User: The site on the bacterial NUDIX hydrolase YfcD mixes aromatic and aliphatic side chains with arginines, across helices and a strand. How can an antibody Fv cover the greasy parts while accommodating the charges?

Target: MDEIVGIVDEHNRVVGAVPRSEMRAKRLAHRSTYILVFNSQGQLYVQKRTPTKDVFPGYYDLATGGVVLAGESYERGAARELEEELGIRDVALTKLFEFYFEDEHNHVWGGVFTCVYDGELRLQEEEVESVILLTPDDTLRHAQTAPYTPDGLYVLRRYLGQVA

Starting Fv: VH: QVQLVQSGAEVKKPGASVKVSCKASGYNLTHDIINWVRQAPGQGLEWMGEISLANGIIYYDEKFQGRVTMTRDTSISTAYMELSRLRSDDTAVYYCARELILSLDGLDYWGQGTTVTVSS VL: DIQMTQSPSFLSASVGDRVTITCRASQSVRDFLAWYQQKPEKAPKRLIYKATNLDSGVPSRFSGSGSGTEFTLTISSLQPEDFATYYCQQYMGLPFTFGQGTKLEIK

This is the structural model for those sequences.
Amino acid sequence: MDEIVGIVDEHNRVVGAVPRSEMRAKRLAHRSTYILVFNSQGQLYVQKRTPTKDVFPGYYDLATGGVVLAGESYERGAARELEEELGIRDVALTKLFEFYFEDEHNHVWGGVFTCVYDGELRLQEEEVESVILLTPDDTLRHAQTAPYTPDGLYVLRRYLGQVA
Amino acid sequence: QVQLVQSGAEVKKPGASVKVSCKASGYNLTHDIINWVRQAPGQGLEWMGEISLANGIIYYDEKFQGRVTMTRDTSISTAYMELSRLRSDDTAVYYCARELILSLDGLDYWGQGTTVTVSS
Amino acid sequence: DIQMTQSPSFLSASVGDRVTITCRASQSVRDFLAWYQQKPEKAPKRLIYKATNLDSGVPSRFSGSGSGTEFTLTISSLQPEDFATYYCQQYMGLPFTFGQGTKLEIK
């Protein structure tokens, strides 16, 4: 099924909607969500990507998220991704900041959120191999010895610089 | 040997722009983040921002938001910092420095510095 | 932002002295702290990373200690070539931040 995603201009304004495959083929700028999911003890839910993932297989991913769909706000996209990947529902999301990046395949406007969740997870088995709980500080330490997605590490470092 | 080689000194008038280059060599550069740090005469080090050579993620210090643009050209292992609407207090030596995020070792190699003089 | 405060701002000492420079962070940076030496008209050079690890080629008279919010750079027996300005820097969170520097003069 080819999802219809929202596309944006260089100022992160929604200007259209296209199939995901067209967005990828033409490297169209789009929105993605990044959610830092904490438990009430201040530990971060850090995913390990399955070895079958197209991008960064087997890497640790400290922020849950994905592409924002056509007609979807950052907030609704974040809530949808939490449920799809981790089975998390009915949590308050706090938006922290936005950032832009591009690589050989993508132009992305990321929206970053936090939430607190203490319940059980239901992992999307095709996407998520396992989840571990680490404080933010210990996550940075773990990244010295295990592979993490680069955008996730950026999100965490920016989060840590803003926490006082 | 890891080397960061910067472009030469510049003299500019107020209101102009300057673009400093930083070419990295001697290793695989796909995991590097290039930091930009400046130092006004007789002053300390002032962090300006960073750019990831791998994915182009940028962070600018708030002081420079709206005036600084950091870019990269991975085909020649080069990062750029452009500062616009120059003022006399932008007179400084501008350094690039390498950060290996996966090692978390700080800024292990520094370029030689580029002196930018802004005078009317 | 995580603020870094060095003390003293200026230090004068004799060859052979043991000197210490301290750096305080406004919140914990764990061990994500580096020390740099900068000689006049030169780029900074990293001395210490992860608060305590001596960089390759740095003389063993240099050492770093501390974690969390309090850090110390020590030169155990000061040499004439050690006159320089020394900076601490946290690299745990963005934006990265430097201490204001400590200028060390040798008599």
């Amino acid at each position: 099924m080819d999802e219809i995603v929202g596309i944006v201009d260089e100022h992160n304004r929604v200007v259209g909607a296209v199939p995901r495959s067209e967005m990828r083929a033409k490297r169209l700028a789009h929105r993605s969500t990044y959610i830092l999911v904490f438990n009430s003890q201040g530990q971060l839910y850090v995913q390990k990507r399955t070895p079958t993932k197209d991008v960064f297989p087997g890497y640790y991913d400290l922020a849950t998220g994905g592409v924002v769909l056509a007609g979807e706000s950052y907030e609704r996209g974040a809530a949808r991704e939490l449920e799809e990947e981790l089975g998390i529902r009915d949590v308050a999301l706090t938006k922290l900041f936005e950032f832009y990046f591009e690589d050989e395949h993508n132009h992305v406007w990321g929206g970053v959120f936090t939430c607190v969740y203490d319940g059980e997870l239901r992992l999307q088995e095709e996407e998520v191999e396992s989840v571990i709980l680490l404080t933010p500080d210990d996550t940075l330490r773990h990244a010295q010895t295990a592979p993490y997605t680069p955008d996730g590490l950026y999100v965490l470092r920016r989060y840590l610089g803003q926490v006082a | 040997q890891v080397q960061l080689v910067q472009s030469g000194a510049e003299v500019k008038k107020p209101g102009a722009s300057v673009k400093v280059s930083c070419k990295a060599s001697g290793y695989n550069l796909t995991h590097d983040i290039i930091n930009w740090v400046r130092q006004a005469p007789g002053q300390g080090l002032e962090w300006m921002g960073e750019i990831s050579l791998a994915n182009g993620i940028i962070y600018y210090d708030e002081k420079f938001q709206g005036r600084v643009t950091m870019t990269r050209d991975t085909s020649i292992s080069t990062a750029y910092m452009e500062l616009s609407r120059l003022r006399s207090d932008d007179t400084a030596v501008y350094y690039c420095a390498r950060e290996l995020i996966l090692s978390l070792d700080g800024l292990d190699y520094w370029g030689q510095g580029t002196t930018v003089t802004v005078s009317s | 932002d995580i603020q870094m405060t060095q003390s003293p701002s200026f230090l004068s000492a004799s060859v052979g002295d043991r000197v210490t420079i301290t750096c305080r962070a406004s919140q914990s940076v764990r061990d994500f702290l580096a020390w740099y030496q900068q000689k006049p008209e030169k780029a900074p050079k990293r001395l210490i990373y992860k608060a305590t690890n001596l960089d390759s080629g740095v003389p063993s008279r240099f050492s770093g200690s501390g974690s969390g919010t309090e850090f110390t750079l020590t030169i155990s027996s000061l040499q004439p070539e050690d006159f320089a300005t020394y900076y601490c820097q946290q690299y745990m969170g963005l934006p990265f931040t430097f201490g204001q520097g400590t200028k060390l003069e040798i008599k």

Expert: That takes nonpolar packing with well-placed polar partners. All structures and outcomes here are computed, with no experiment behind them. HC and LC mark the binder's heavy and light chains; other residues are the target's. Numbering is sequential along each chain.

User: HC Ser103 makes a backbone hydrogen bond to Gln144. Does mutating it to Leu improve binding, or is it a liability?

Expert: It improves predicted binding, giving a new running best. The leucine only grazes Gln144, but HC Leu102 gains Ala143 and Gln144, and HC Ile101 gains Tyr154. The loop probably settles better against the helices.

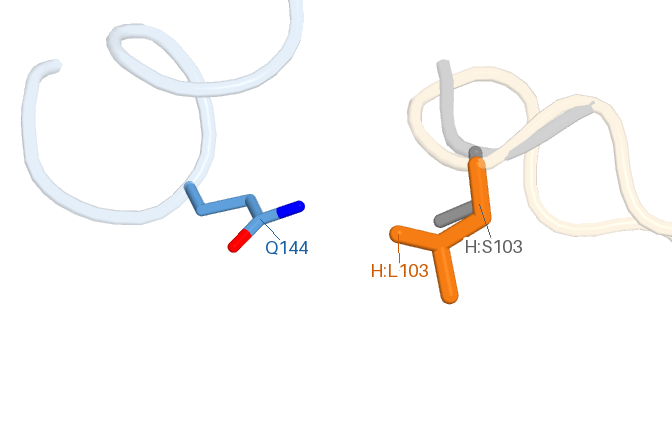
HC Ser103 to Leu beside Gln144, with the old side chain gray, the new orange and target residues blue. Each close-up shows one of several predicted models, with close polar atoms joined by dashes; the discussion ignores those that don't recur across predictions.

User: HC Ala54 rests on Pro150. Give a verdict on Trp there: tighter, looser or the same?

Expert: Looser, as modelled. The indole still contacts only Pro150, apparently adding bulk for no return.

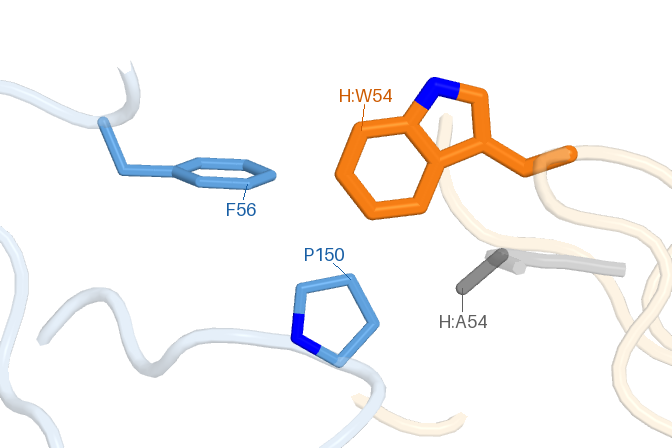
HC Ala54 to Trp, with Phe56 and Pro150.

User: LC Arg30 touches Ala164, and LC Tyr91 makes a backbone hydrogen bond to Arg157. Does LC Arg30 to Lys with LC Tyr91 to Asn bind more tightly than the running best?

Expert: No; predicted binding is far weaker. No reliable pose emerges, and neither mutation can be blamed alone.

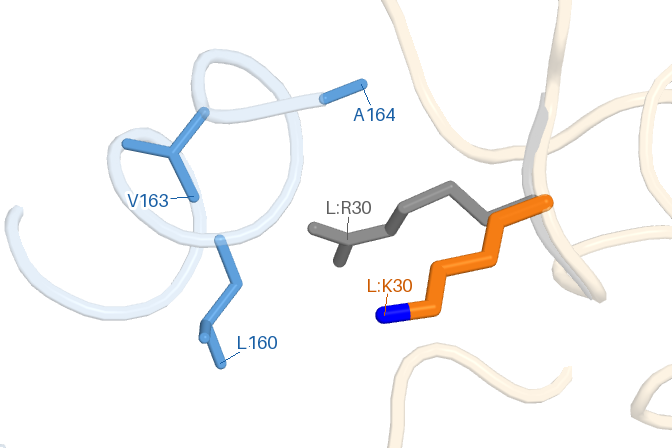
LC Arg30 to Lys, overlaid on the earlier pose near Leu160, Val163 and Ala164.

User: HC Ile101 lies against Leu153, Tyr154 and Arg157. Is Trp an improvement or a liability?

Expert: A predicted liability. It keeps Leu153 and reaches Pro150 but loses the other two. The binder shifts, and HC Leu102 leaves Ala143 and Gln144, suggesting the ring is too large.

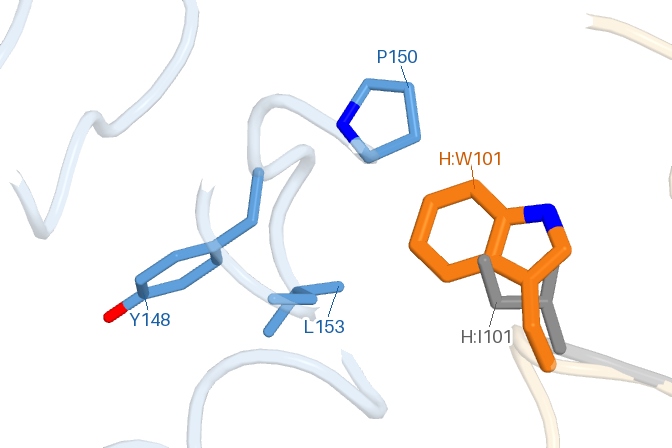
HC Ile101 to Trp, with Tyr148, Pro150 and Leu153.

User: HC Ile57 contacts Phe99, Phe101 and Tyr154. Tighter, looser or the same with Val?

Expert: Far looser in the prediction, with no dependable pose. This design may rely on isoleucine's reach into the aromatic cluster, though no contacts are available to confirm that.

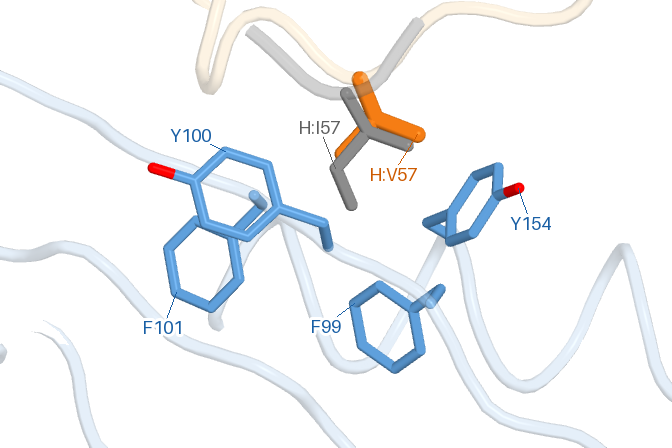
HC Ile57 to Val, with Phe99, Phe101 and Tyr154.

User: HC Leu102 touches Ala143, Gln144 and Leu153. Does HC Leu102 to Met, together with HC Ile57 to Val, bind more tightly?

Expert: No; computed binding is far weaker, again without a trustworthy pose. The valine could account for that, and methionine does not rescue it.

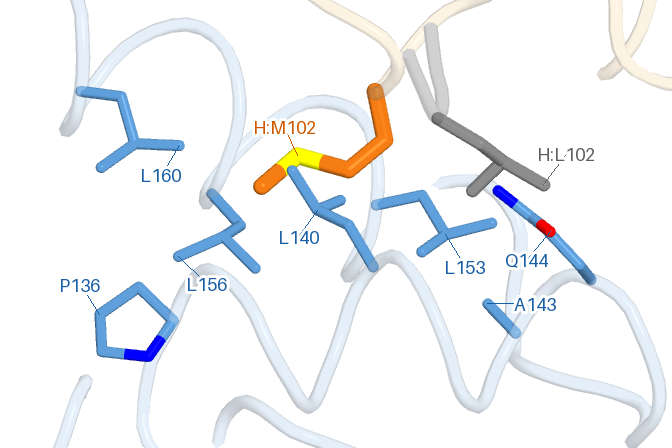
HC Leu102 to Met, overlaid on the earlier pose near Ala143, Gln144 and Leu153.

User: HC Leu104 sits against Leu140 and Arg157. Does Tyr help or hurt?

Expert: It hurts predicted binding. The Arg157 contact stays but Leu140 is lost, so the compact aliphatic side chain probably fits better.

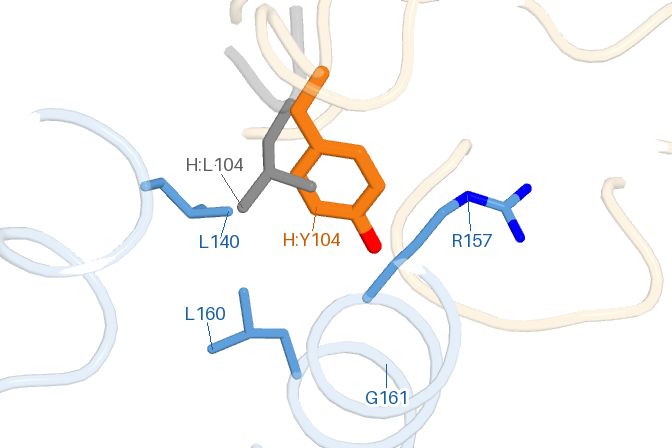
HC Leu104 to Tyr, with Leu140, Arg157 and Leu160.

User: HC Asn55 touches Pro150 and hydrogen-bonds to its backbone; LC Met92 touches Gly161 and Ala164. What is the verdict on HC Asn55 to Met plus LC Met92 to Lys?

Expert: Tighter, as modelled, and both carry forward. HC Met55 spreads over Phe101, Pro150 and Asp151, while LC Lys92 hydrogen-bonds to the Gly161 backbone. Broader packing could help, as could an amine near a helix's end; their contributions are not separated.

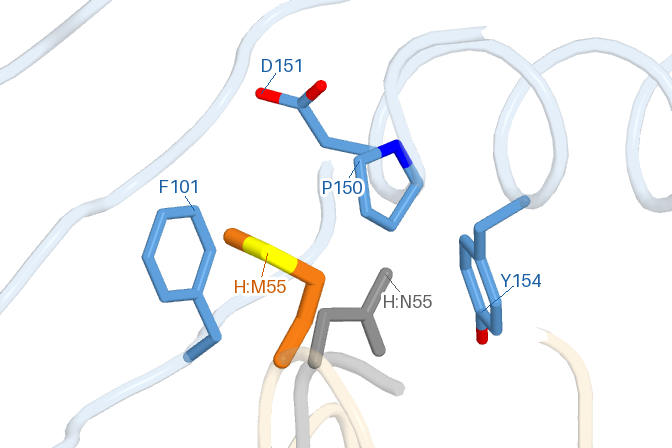
HC Asn55 to Met, with Phe101, Pro150 and Asp151.

User: HC Glu50 forms a salt bridge with Arg157. Does the Arg variant bind more tightly?

Expert: No; it is predicted to bind far more weakly, with no settled pose. A long cation facing Arg157 probably brings repulsion and crowding.

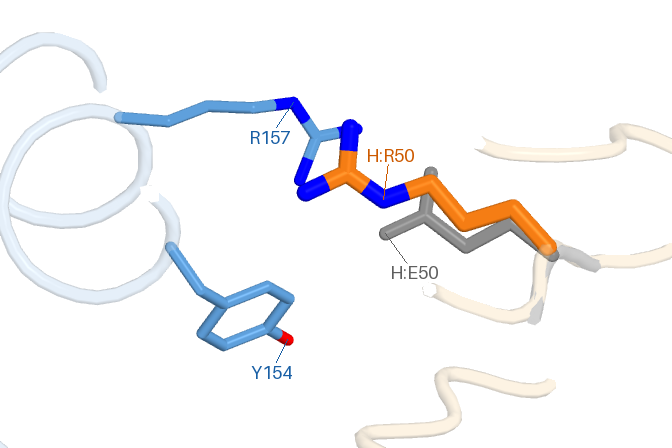
HC Glu50 to Arg, overlaid on the earlier pose near Tyr154 and Arg157.

User: HC Ser52 has no consistent target contact. Is Tyr an improvement or a liability?

Expert: A predicted improvement, and it joins the running best. The ring meets Pro150 and Tyr154, and the hydroxyl bonds to the Pro150 backbone. LC Tyr91 and LC Lys92 gain backbone hydrogen bonds to Arg157, though HC Glu50 loses its salt bridge. Filling unused space likely helps.

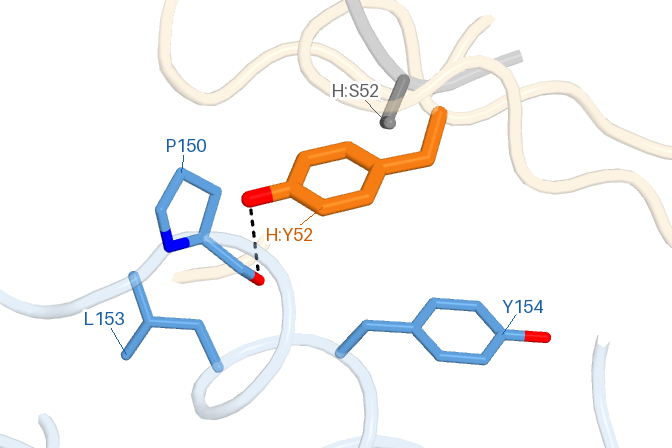
HC Ser52 to Tyr, with Pro150, Leu153 and Tyr154.

User: HC Ile57 still contacts Phe99, Phe101 and Tyr154. In this background, is Val tighter, looser or the same?

Expert: About the same by prediction, so isoleucine stays. Valine keeps all three contacts. Perhaps HC Met55 and HC Tyr52 now support this patch enough to make the extra carbon dispensable.

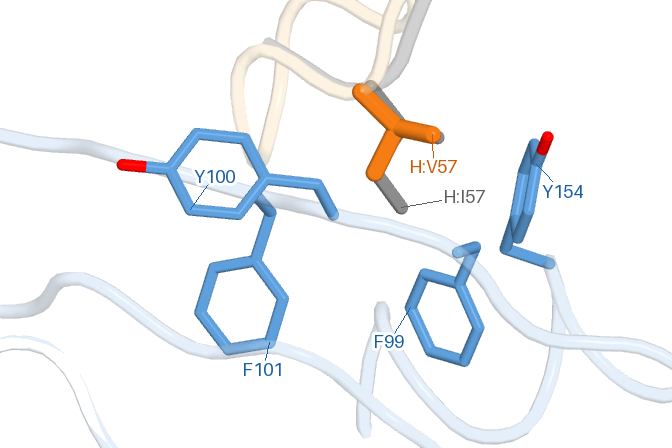
HC Ile57 to Val, with Phe99, Phe101 and Tyr154.

User: LC Tyr91 has its backbone hydrogen bond to Arg157. Does the Trp variant bind more tightly?

Expert: No, modelled binding is essentially unchanged, and tyrosine stays. Tryptophan makes no lasting contact, but HC Glu50 regains its salt bridge, possibly compensating.

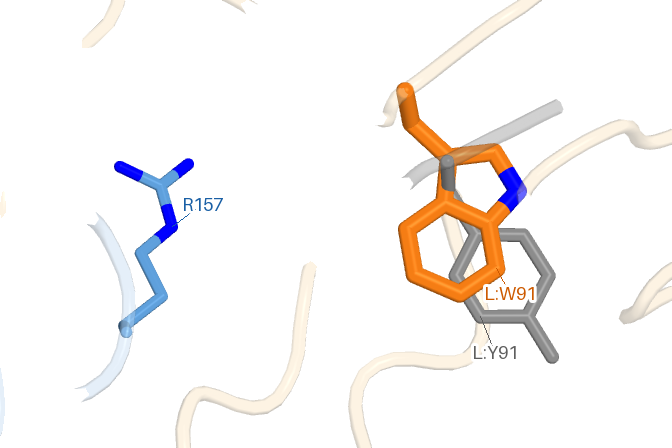
LC Tyr91 to Trp, with Arg157.

User: HC Tyr52 lies on Pro150 and Tyr154, bonding to the former's backbone. Does Lys help or hurt?

Expert: It hurts predicted binding greatly. Lysine touches both residues but lacks the hydrogen bond, and the LC backbone bonds to Arg157 disappear. Burying a positive charge near that arginine is probably costly.

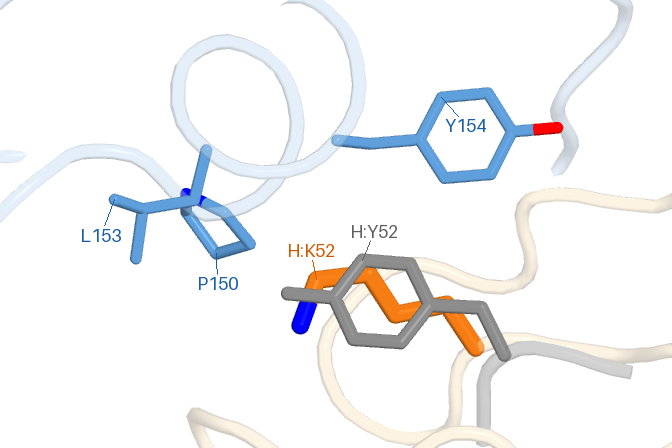
HC Tyr52 to Lys, with Pro150, Leu153 and Tyr154.

User: HC Ile57 touches its aromatic cluster, while LC Phe32 only brushes Leu160. Your verdict on HC Ile57 to Ala with LC Phe32 to Trp?

Expert: Tighter in the prediction; both are kept. LC Trp32 rests on Leu160. HC Ala57 retains only Tyr154, but HC Gly56 and HC Ile58 form backbone-to-backbone hydrogen bonds with Glu102 and Tyr100, respectively. HC Glu50 bonds to Tyr154, while HC Tyr52 loses its bond to Pro150. A smaller side chain may let the backbone approach the target's strand, although either mutation could drive the gain.

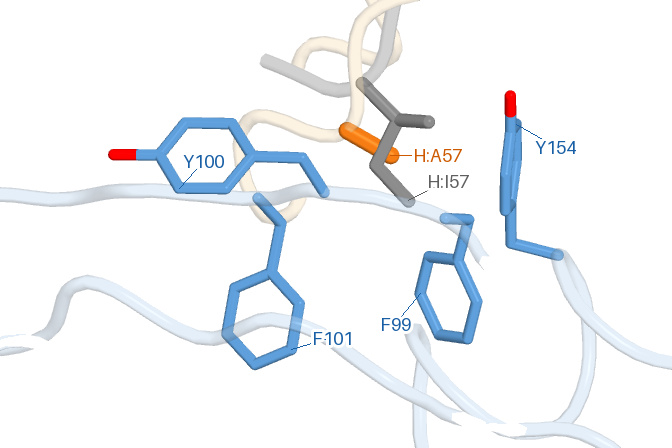
HC Ile57 to Ala, with Phe99, Tyr100, Phe101 and Tyr154.

User: HC Tyr52 covers Pro150 and Tyr154; HC Ile101 covers Leu153, Tyr154 and Arg157. Does HC Tyr52 to Leu with HC Ile101 to Gln bind more tightly?

Expert: No; computed binding is weaker. Leucine keeps only Tyr154 and glutamine only Leu153. Thinner packing at either position could explain it.

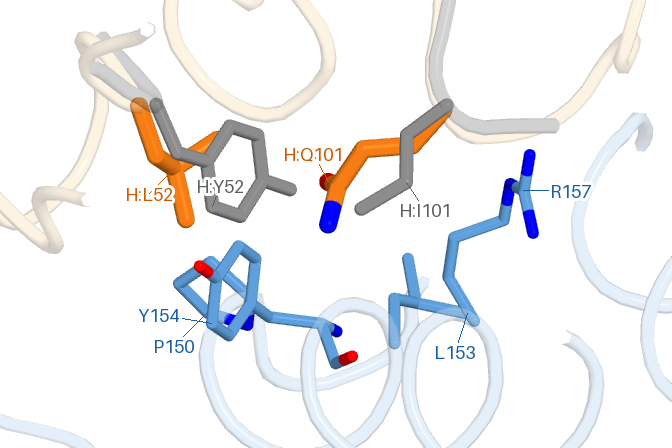
HC Tyr52 to Leu and HC Ile101 to Gln, with Pro150, Leu153, Tyr154 and Arg157.

User: HC Met55 spans Phe101, Pro150 and Asp151; LC Lys92 hydrogen-bonds with Arg157 and Gly161. Is HC Met55 to Asn with LC Lys92 to Val an improvement or a liability?

Expert: A large predicted liability. Both new residues merely skim the target, the pose moves, and HC Tyr52 leaves Pro150 and Tyr154. One or both replaced residues probably help hold the binder's orientation.

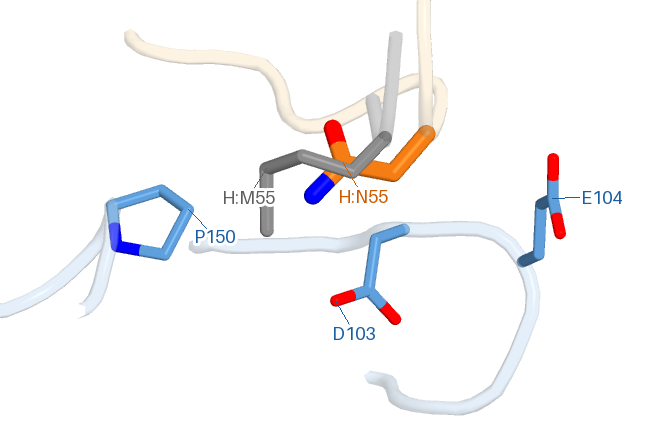
HC Met55 to Asn, with Asp103, Glu104 and Pro150.

User: LC Arg30 hydrogen-bonds to the Ala164 backbone. Tighter, looser or the same with Asp?

Expert: About the same, as modelled, so arginine stays. Aspartate finds no stable partner, and LC Lys92 loses its Gly161 bond, while LC Trp32 gains contact with Arg157. Tolerating a charge reversal suggests a peripheral position.

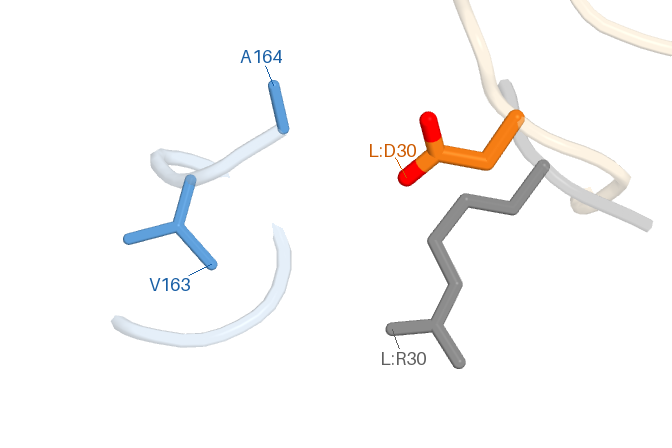
LC Arg30 to Asp, with Val163 and Ala164.

User: Which design is best overall?

Expert: The one combining HC Ser52 to Tyr, HC Asn55 to Met, HC Ile57 to Ala, HC Ser103 to Leu, LC Phe32 to Trp and LC Met92 to Lys. Its interface is confidently modelled, and its predicted binding is far better than the start's.

Its sequence: VH: QVQLVQSGAEVKKPGASVKVSCKASGYNLTHDIINWVRQAPGQGLEWMGEIYLAMGAIYYDEKFQGRVTMTRDTSISTAYMELSRLRSDDTAVYYCARELILLLDGLDYWGQGTTVTVSS VL: DIQMTQSPSFLSASVGDRVTITCRASQSVRDWLAWYQQKPEKAPKRLIYKATNLDSGVPSRFSGSGSGTEFTLTISSLQPEDFATYYCQQYKGLPFTFGQGTKLEIK

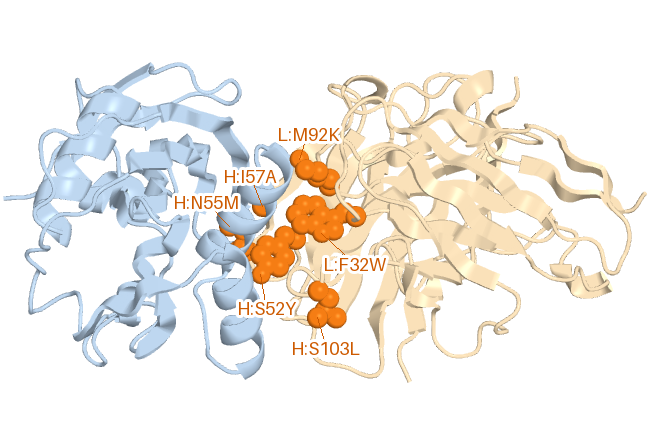
The final complex, with the target pale blue, the binder pale orange and side chains differing from the start as orange spheres.

User: What does this target want from a binder?

Expert: The predictions favor nonpolar cover along the helix bearing Pro150, Leu153 and Tyr154: an aromatic HC Tyr52 and aliphatic HC Ile101, HC Leu102 and HC Leu104, with HC Leu103 apparently helping indirectly. Around Arg157 they favor acids, HC Glu99 and HC Glu50, plus backbone bonds from LC Tyr91 and LC Lys92.

HC Met55 with LC Lys92 is favored as a pair, as is HC Ala57 with LC Trp32, though the size tolerated at HC position 57 depends on the background. The predictions argue against positive charge at HC positions 50 and 52, and against bulky rings at HC positions 54, 101 and 104.